# Mutating a minibinder against RlpA, one question at a time

Target, the probable endolytic peptidoglycan transglycosylase RlpA from Cyanophyceae: MAAHGLGETRQTFNGTASWYGPYFHGRQTATGETFNQHDLTAAHKTLPFGTYLKVRNQLNGKSVVVRINDRGPYIGDRSLDLSYAAAQCLGGDRVGLIPYQATILAPGVPQAWQSDVVATLP

Starting design, a 93-residue helical minibinder: MDEFVKIVKKDLKEILRLQKEKGVKNVKRPIEELRGFLYGRVEYYKRKGKSKEKQRKNMEELLKKVEELLENGDVRIAISLEKFIKKYLKLFQ

A model of the two together, with the target as the first chain:
Amino acid sequence: MAAHGLGETRQTFNGTASWYGPYFHGRQTATGETFNQHDLTAAHKTLPFGTYLKVRNQLNGKSVVVRINDRGPYIGDRSLDLSYAAAQCLGGDRVGLIPYQATILAPGVPQAWQSDVVATLP
Amino acid sequence: MDEFVKIVKKDLKEILRLQKEKGVKNVKRPIEELRGFLYGRVEYYKRKGKSKEKQRKNMEELLKKVEELLENGDVRIAISLEKFIKKYLKLFQ
């Protein structure tokens, strides 16, 4: 799925993810695109729009790749809001908060000289 | 205290703090995020049936009130939010 043409950078971070819920489906995201809860997308406070993340659920080890197309979340310690499809890919119980690790993905990550690579994502 | 009650209480306190510091326009999206979380909890408790009926009813009542706050926009939030939050923080004690 997400690995086609994109490689894992060394830029990783941890956090707590929530899921948008059904109320946002059909509304415009911060980019102006229509939010579709069945697309693999997520919201983040500061990452550039179009950034691809490999998100790993730390409780079960499942992963999904999402594209950042919105801002938020803004409540509590949450740092990532997942579409419904993304939450389903992470497996199982979406009733609460998901501790996650995320890795920023980029096209053709160069090898040894890239300890702090500036990733260009679509 | 139930883990999810702790999460809701923390969210409500944060929303109230945000309103005091940043004004009502900055709390609408956090309230919508709380609505989504409450929806998920209600659906979970429905699947558990009778054994979680009290938890379901408490979260459903809160969900309904949050929906009412959002339905009437910024003015309703401005005049009602603090009283609503204080009432429901007591409910979870």

The site on RlpA includes an aromatic stretch from Trp19 to Phe24 with Arg27 nearby, a loop from Asp70 to Arg78, and another loop carrying Val95, Gly96 and Leu97. The binder meets it mainly with helices 1 and 2.

Every structure and verdict here comes from a computer model, not an experiment. Each mutant is built on, and compared with, the best design so far, called the template.

## 1. What does F37V do?

Phe37, in the binder's helix 2, rests against the target's Gly96 and Leu97.

Prediction: The mutant ranks level with the template, which stays. Valine loses Gly96 but keeps Leu97, suggesting that a smaller hydrophobic group is enough here.

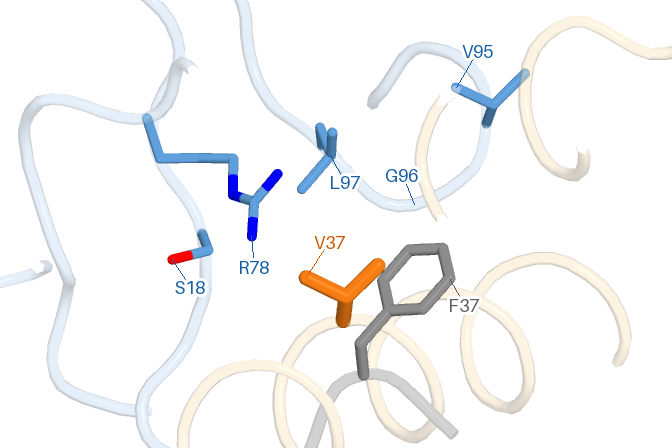
F37V beside the target's Val95, Gly96 and Leu97, with the old side chain gray, the new one orange and target residues blue. Each close-up shows one of several predicted models, with close polar atoms joined by dashes; the text follows the consensus of the predictions, so the two can differ.

## 2. How does R41A fare?

Arg41, also in helix 2, only grazes the target's Val95.

Prediction: It scores far below the template, and the model cannot place the binder with confidence. So faint a contact doesn't explain this, though the arginine's length or charge may matter.

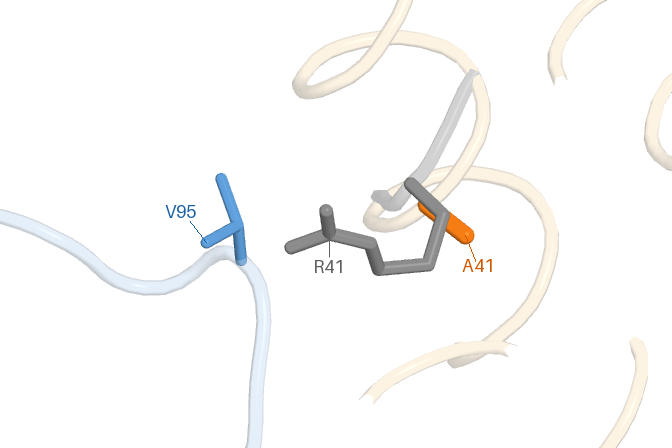
R41A near the target's Val95, overlaid on the template's pose.

## 3. What happens with E14T?

Glu14, in the binder's helix 1, brushes the target's Gly76.

Prediction: E14T ranks higher and becomes the template. Threonine nestles against the target's Ile75 and Gly76 and hydrogen-bonds to the Gly76 backbone. A short side chain with both a methyl and a hydroxyl probably suits this loop's mix of greasy surface and exposed backbone.

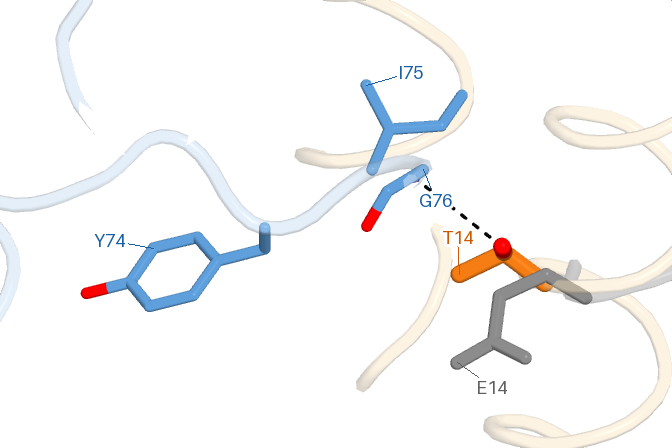
E14T with the target's Tyr74, Ile75 and Gly76.

## 4. What comes of G36S+G40F+R41K?

All three sit in helix 2 and make only glancing contact: Gly36 with the target's Tyr20, Gly21 and Tyr23, Gly40 with Trp19 and Val95, and Arg41 with Val95.

Prediction: The trio scores above the template and is carried forward. Ser36 hydrogen-bonds to the target's Gly21 backbone, Phe40 lies against Trp19, Tyr20, Gly21 and Tyr84, and Lys41 skims Gly96. Filling space that the glycines left empty plausibly helps, but this mutant cannot divide the credit.

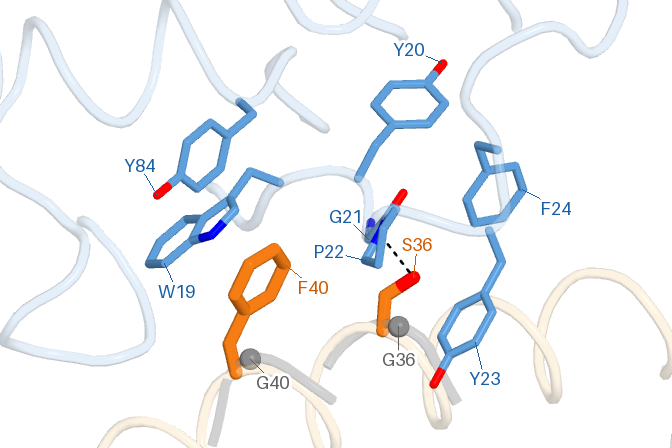
G36S and G40F beside the target's Trp19 to Phe24 stretch and Tyr84.

## 5. Where does A78L rank?

The binder's Ala78, in helix 4, has no lasting contact with the target.

Prediction: The ranking barely moves, so alanine stays. Leucine makes no consistent contact either, which probably explains the tie.

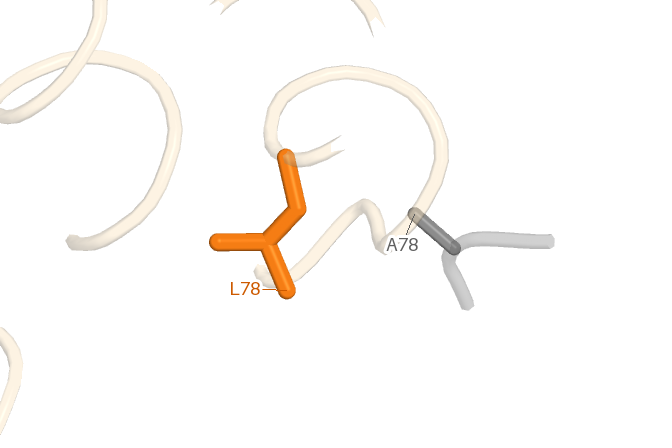
A78L, with the old binder overlaid on the new pose and no target residue close enough to draw.

## 6. What is the effect of D11I?

Asp11, in helix 1, leans on the target's Ile75 and forms a salt bridge with Arg78.

Prediction: This mutant ranks far lower, with no reliable binding pose. Isoleucine might seem a natural neighbor for Ile75, but it cannot pair with Arg78, and that is the likely cost.

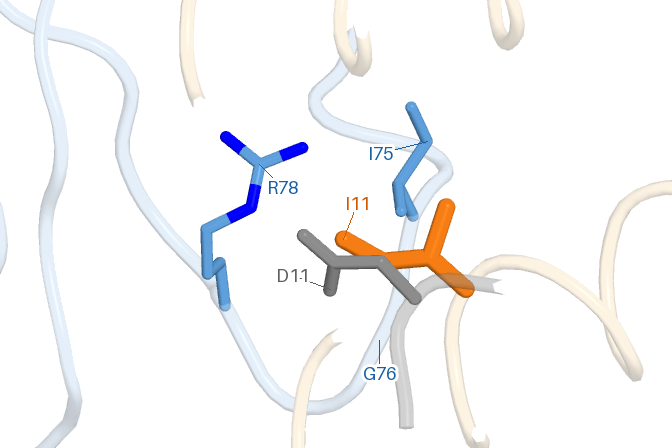
D11I with the target's Ile75, Gly76 and Arg78.

## 7. How does Y39W compare?

Tyr39, in helix 2, sits against the target's Pro22 and Tyr23.

Prediction: Tryptophan scores below tyrosine and is dropped. It touches the same residues, so the contacts alone give no reason. The larger ring may simply fit less well.

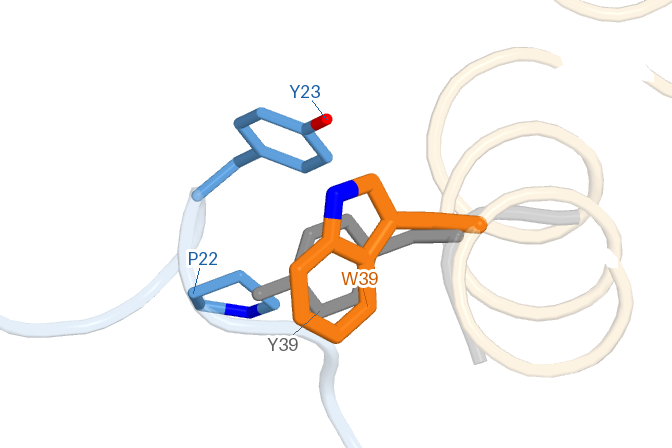
Y39W against the target's Pro22 and Tyr23.

## 8. What about Y39L?

Leucine now replaces the same tyrosine beside the target's Pro22 and Tyr23.

Prediction: Y39L falls far below the template. Leucine keeps Tyr23 but loses Pro22, while the binder's Phe40 shifts from the target's Tyr20, Gly21 and Tyr84 toward Val95 and Gly96. A flat ring of tyrosine's size seems to help seat this part of the helix.

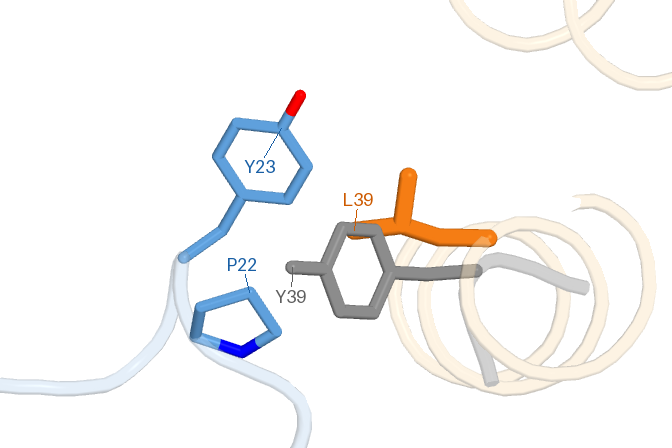
Y39L against the target's Pro22 and Tyr23.

## 9. What does F40I change?

The binder's Phe40 contacts the target's Trp19, Tyr20, Gly21 and Tyr84.

Prediction: The mutant ranks lower, and phenylalanine stays. Isoleucine holds Trp19 and Gly21 but misses both tyrosines, and the binder's Ser36 moves its hydrogen bond to the Tyr20 backbone. This aromatic patch apparently prefers a broad ring to a short, branched chain.

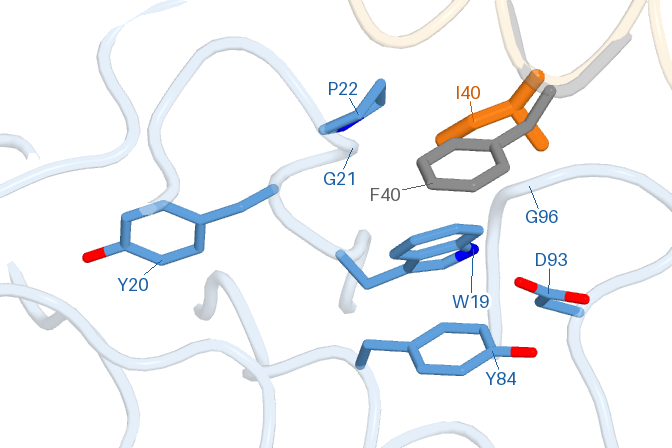
F40I among target residues including Trp19, Tyr20, Gly21 and Tyr84.

## 10. How does E33L+L34F+Y44E score?

In helix 2, Glu33 lies against the target's Pro73 and Ile75 and hydrogen-bonds to the backbone of Tyr74 and Ile75, close to the like-charged Asp81. Leu34 grazes the target's Ile75, and Tyr44 touches Arg94.

Prediction: It lands far below the template, without a dependable pose. Leucine cannot make Glu33's hydrogen bonds, a plausible cause, though either other mutation could contribute.

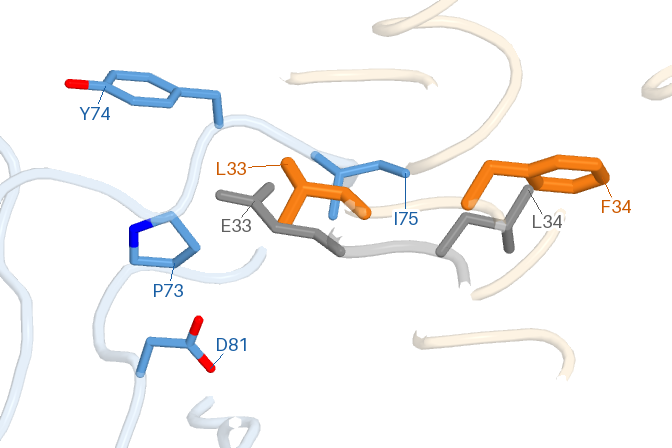
E33L and L34F near the target's Pro73, Tyr74, Ile75 and Asp81, overlaid on the template's pose.

## 11. What follows from E3I+D11G+E33W?

Glu3, in helix 1, just reaches the target's Val95. Asp11 pairs with the target's Arg78, and Glu33 grips the backbone of Tyr74 and Ile75.

Prediction: The combination ranks far lower, and its placement is uncertain. Losing both acidic links to the same target loop is the likely problem, but no mutation is isolated.

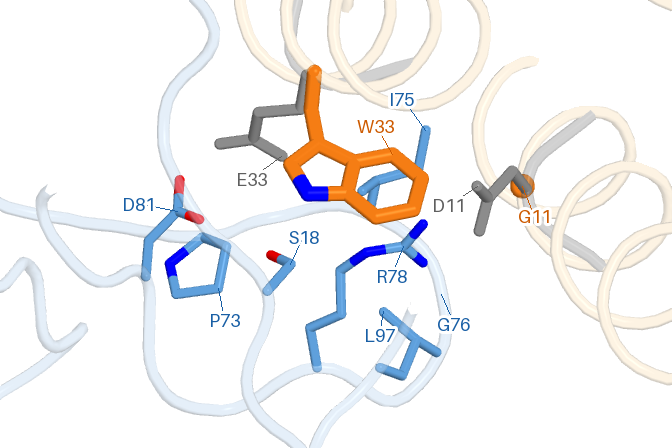
D11G and E33W near the target's Pro73, Ile75, Arg78 and Asp81, overlaid on the template's pose.

## 12. Where does F4W+L34Y+Y39L land?

Phe4, in helix 1, rests on the target's Val95. Leu34 brushes the target's Ile75, and Tyr39 covers Pro22 and Tyr23.

Prediction: This one scores far below the template, and no convincing complex emerges. Y39L was very costly alone, so we learn little about the other two.

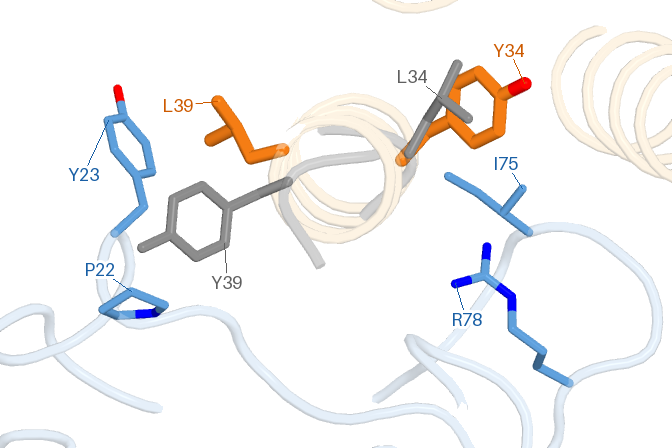
L34Y and Y39L with the target's Pro22, Tyr23, Ile75 and Arg78.

## 13. What does K65A do?

The binder's Lys65, in helix 3, makes no consistent contact with the target.

Prediction: K65A ranks higher and takes over as the template. Alanine has no steady target contact either. Elsewhere, the binder's Ile7 gains the target's Gly96, and Thr14 stays against Gly76 but loses its hydrogen bond. These shifts don't clearly explain the gain, which could come indirectly from alanine's preference for helices.

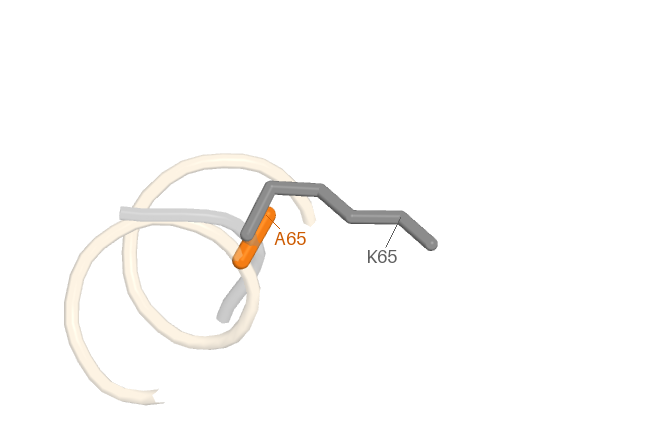
K65A, with no target residue close enough to draw.

## 14. How does E33F fare?

Only Glu33 changes here, the binder residue that hydrogen-bonds to the target's Tyr74 and Ile75 backbone near Asp81.

Prediction: The mutant ranks far lower and cannot be positioned confidently. Removing a like charge near Asp81 might have helped, but lost hydrogen bonds and added bulk apparently outweigh any relief.

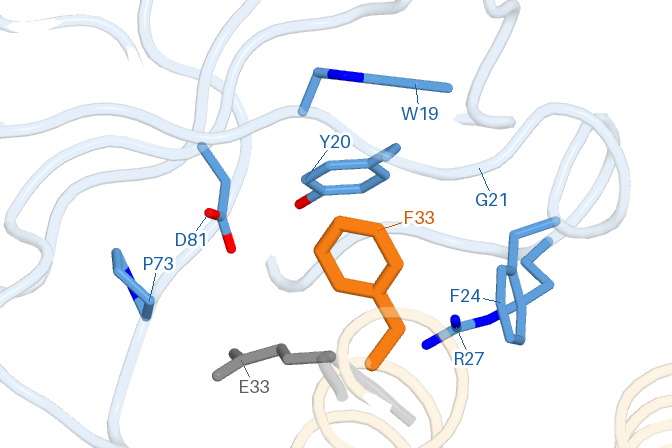
E33F among target residues including Phe24, Arg27, Pro73 and Asp81.

## 15. What happens with I77V?

The binder's Ile77, in helix 4, has no regular partner on the target.

Prediction: The two score about the same, and isoleucine is kept. The binder's Thr14 regains its hydrogen bond to the target's Gly76 in place of packing there, but valine itself finds no steady partner, so the trim likely matters little.

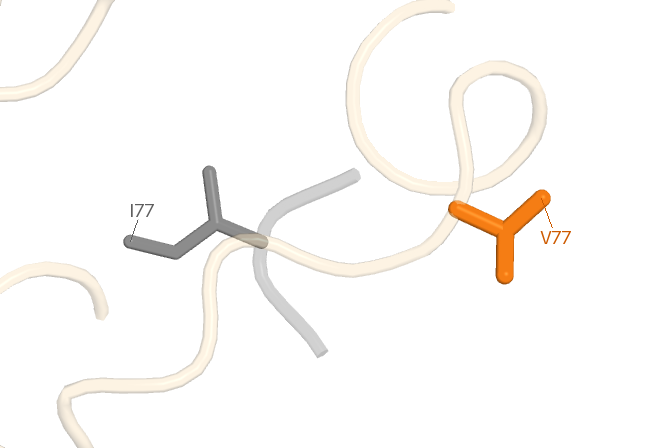
I77V, with the old binder overlaid on the new pose and no target residue close enough to draw.

## 16. What comes of D11Y+E32Q+K41V?

Asp11 pairs with the target's Arg78. In helix 2, Glu32 touches the target's Phe24 and pairs with Arg27, while Lys41 now lies against Gly96 and hydrogen-bonds to the Val95 backbone.

Prediction: The set scores far below the template, with no trustworthy pose. Each mutation removes a charge that made a polar contact, so any or all could be responsible.

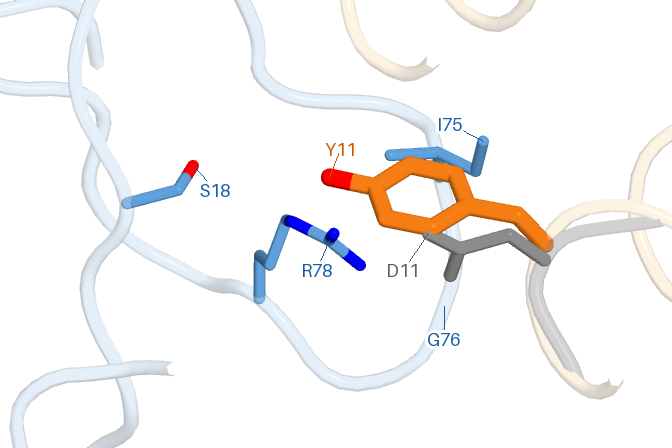
D11Y near the target's Ile75, Gly76 and Arg78, overlaid on the template's pose.

## 17. What is the effect of D11V?

Valine replaces the binder's Asp11, which touches the target's Ile75 and pairs with Arg78.

Prediction: D11V ranks far lower, and the pose is again unresolved. Valine is closer to aspartate's size than isoleucine is, which points to the missing charge more than to bulk.

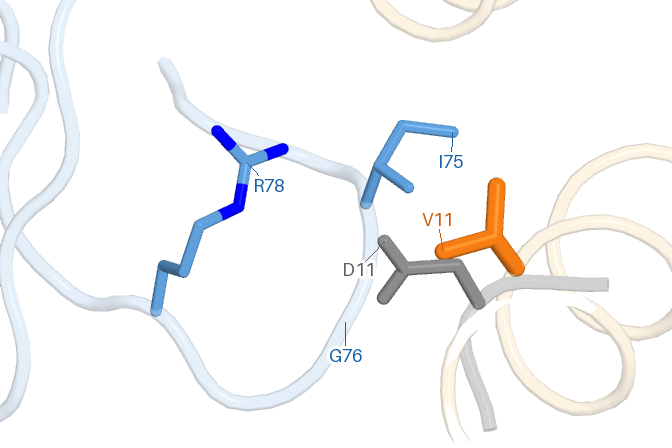
D11V with the target's Ile75, Gly76 and Arg78.

## The final design

The best design carries E14T+G36S+G40F+R41K+K65A: MDEFVKIVKKDLKTILRLQKEKGVKNVKRPIEELRSFLYFKVEYYKRKGKSKEKQRKNMEELLKAVEELLENGDVRIAISLEKFIKKYLKLFQ

It ranks far above the starting design, and its interface is predicted with confidence.

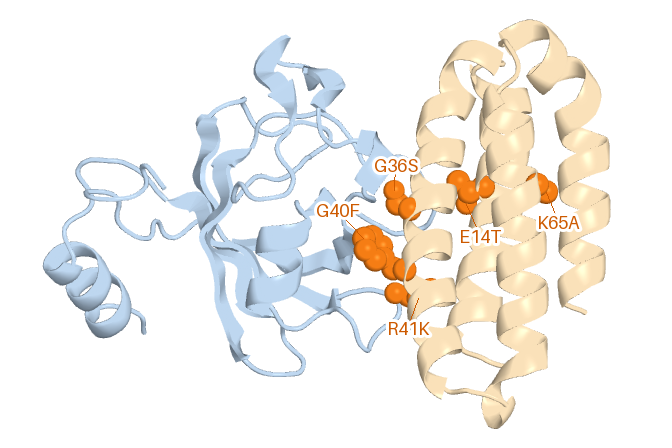
The final complex, with the target pale blue, the binder pale orange and side chains that differ from the start as orange spheres.

## What RlpA wants from a binder

Along the target's Asp70 to Arg78 loop, the predictions favor two binder acids: Asp11 to pair with Arg78, and Glu33 to hydrogen-bond to the backbone. A small threonine at binder position 14 suits the surface of Ile75 and Gly76.

On the target's aromatic patch, they favor rings of the right size, with tyrosine at binder position 39 and phenylalanine at 40. The binder's Ser36 adds a backbone hydrogen bond, though its own contribution is untested.

By the target's Val95 to Leu97 loop, binder position 37 accepts phenylalanine or valine, while 41 appears to need a long, positive side chain. Away from the interface, alanine is favored over lysine at 65, for unclear reasons.

The predictions argue against replacing the binder's Asp11 or Glu33 with hydrophobic residues, putting tryptophan or leucine at 39 or isoleucine at 40, and cutting 41 back to alanine.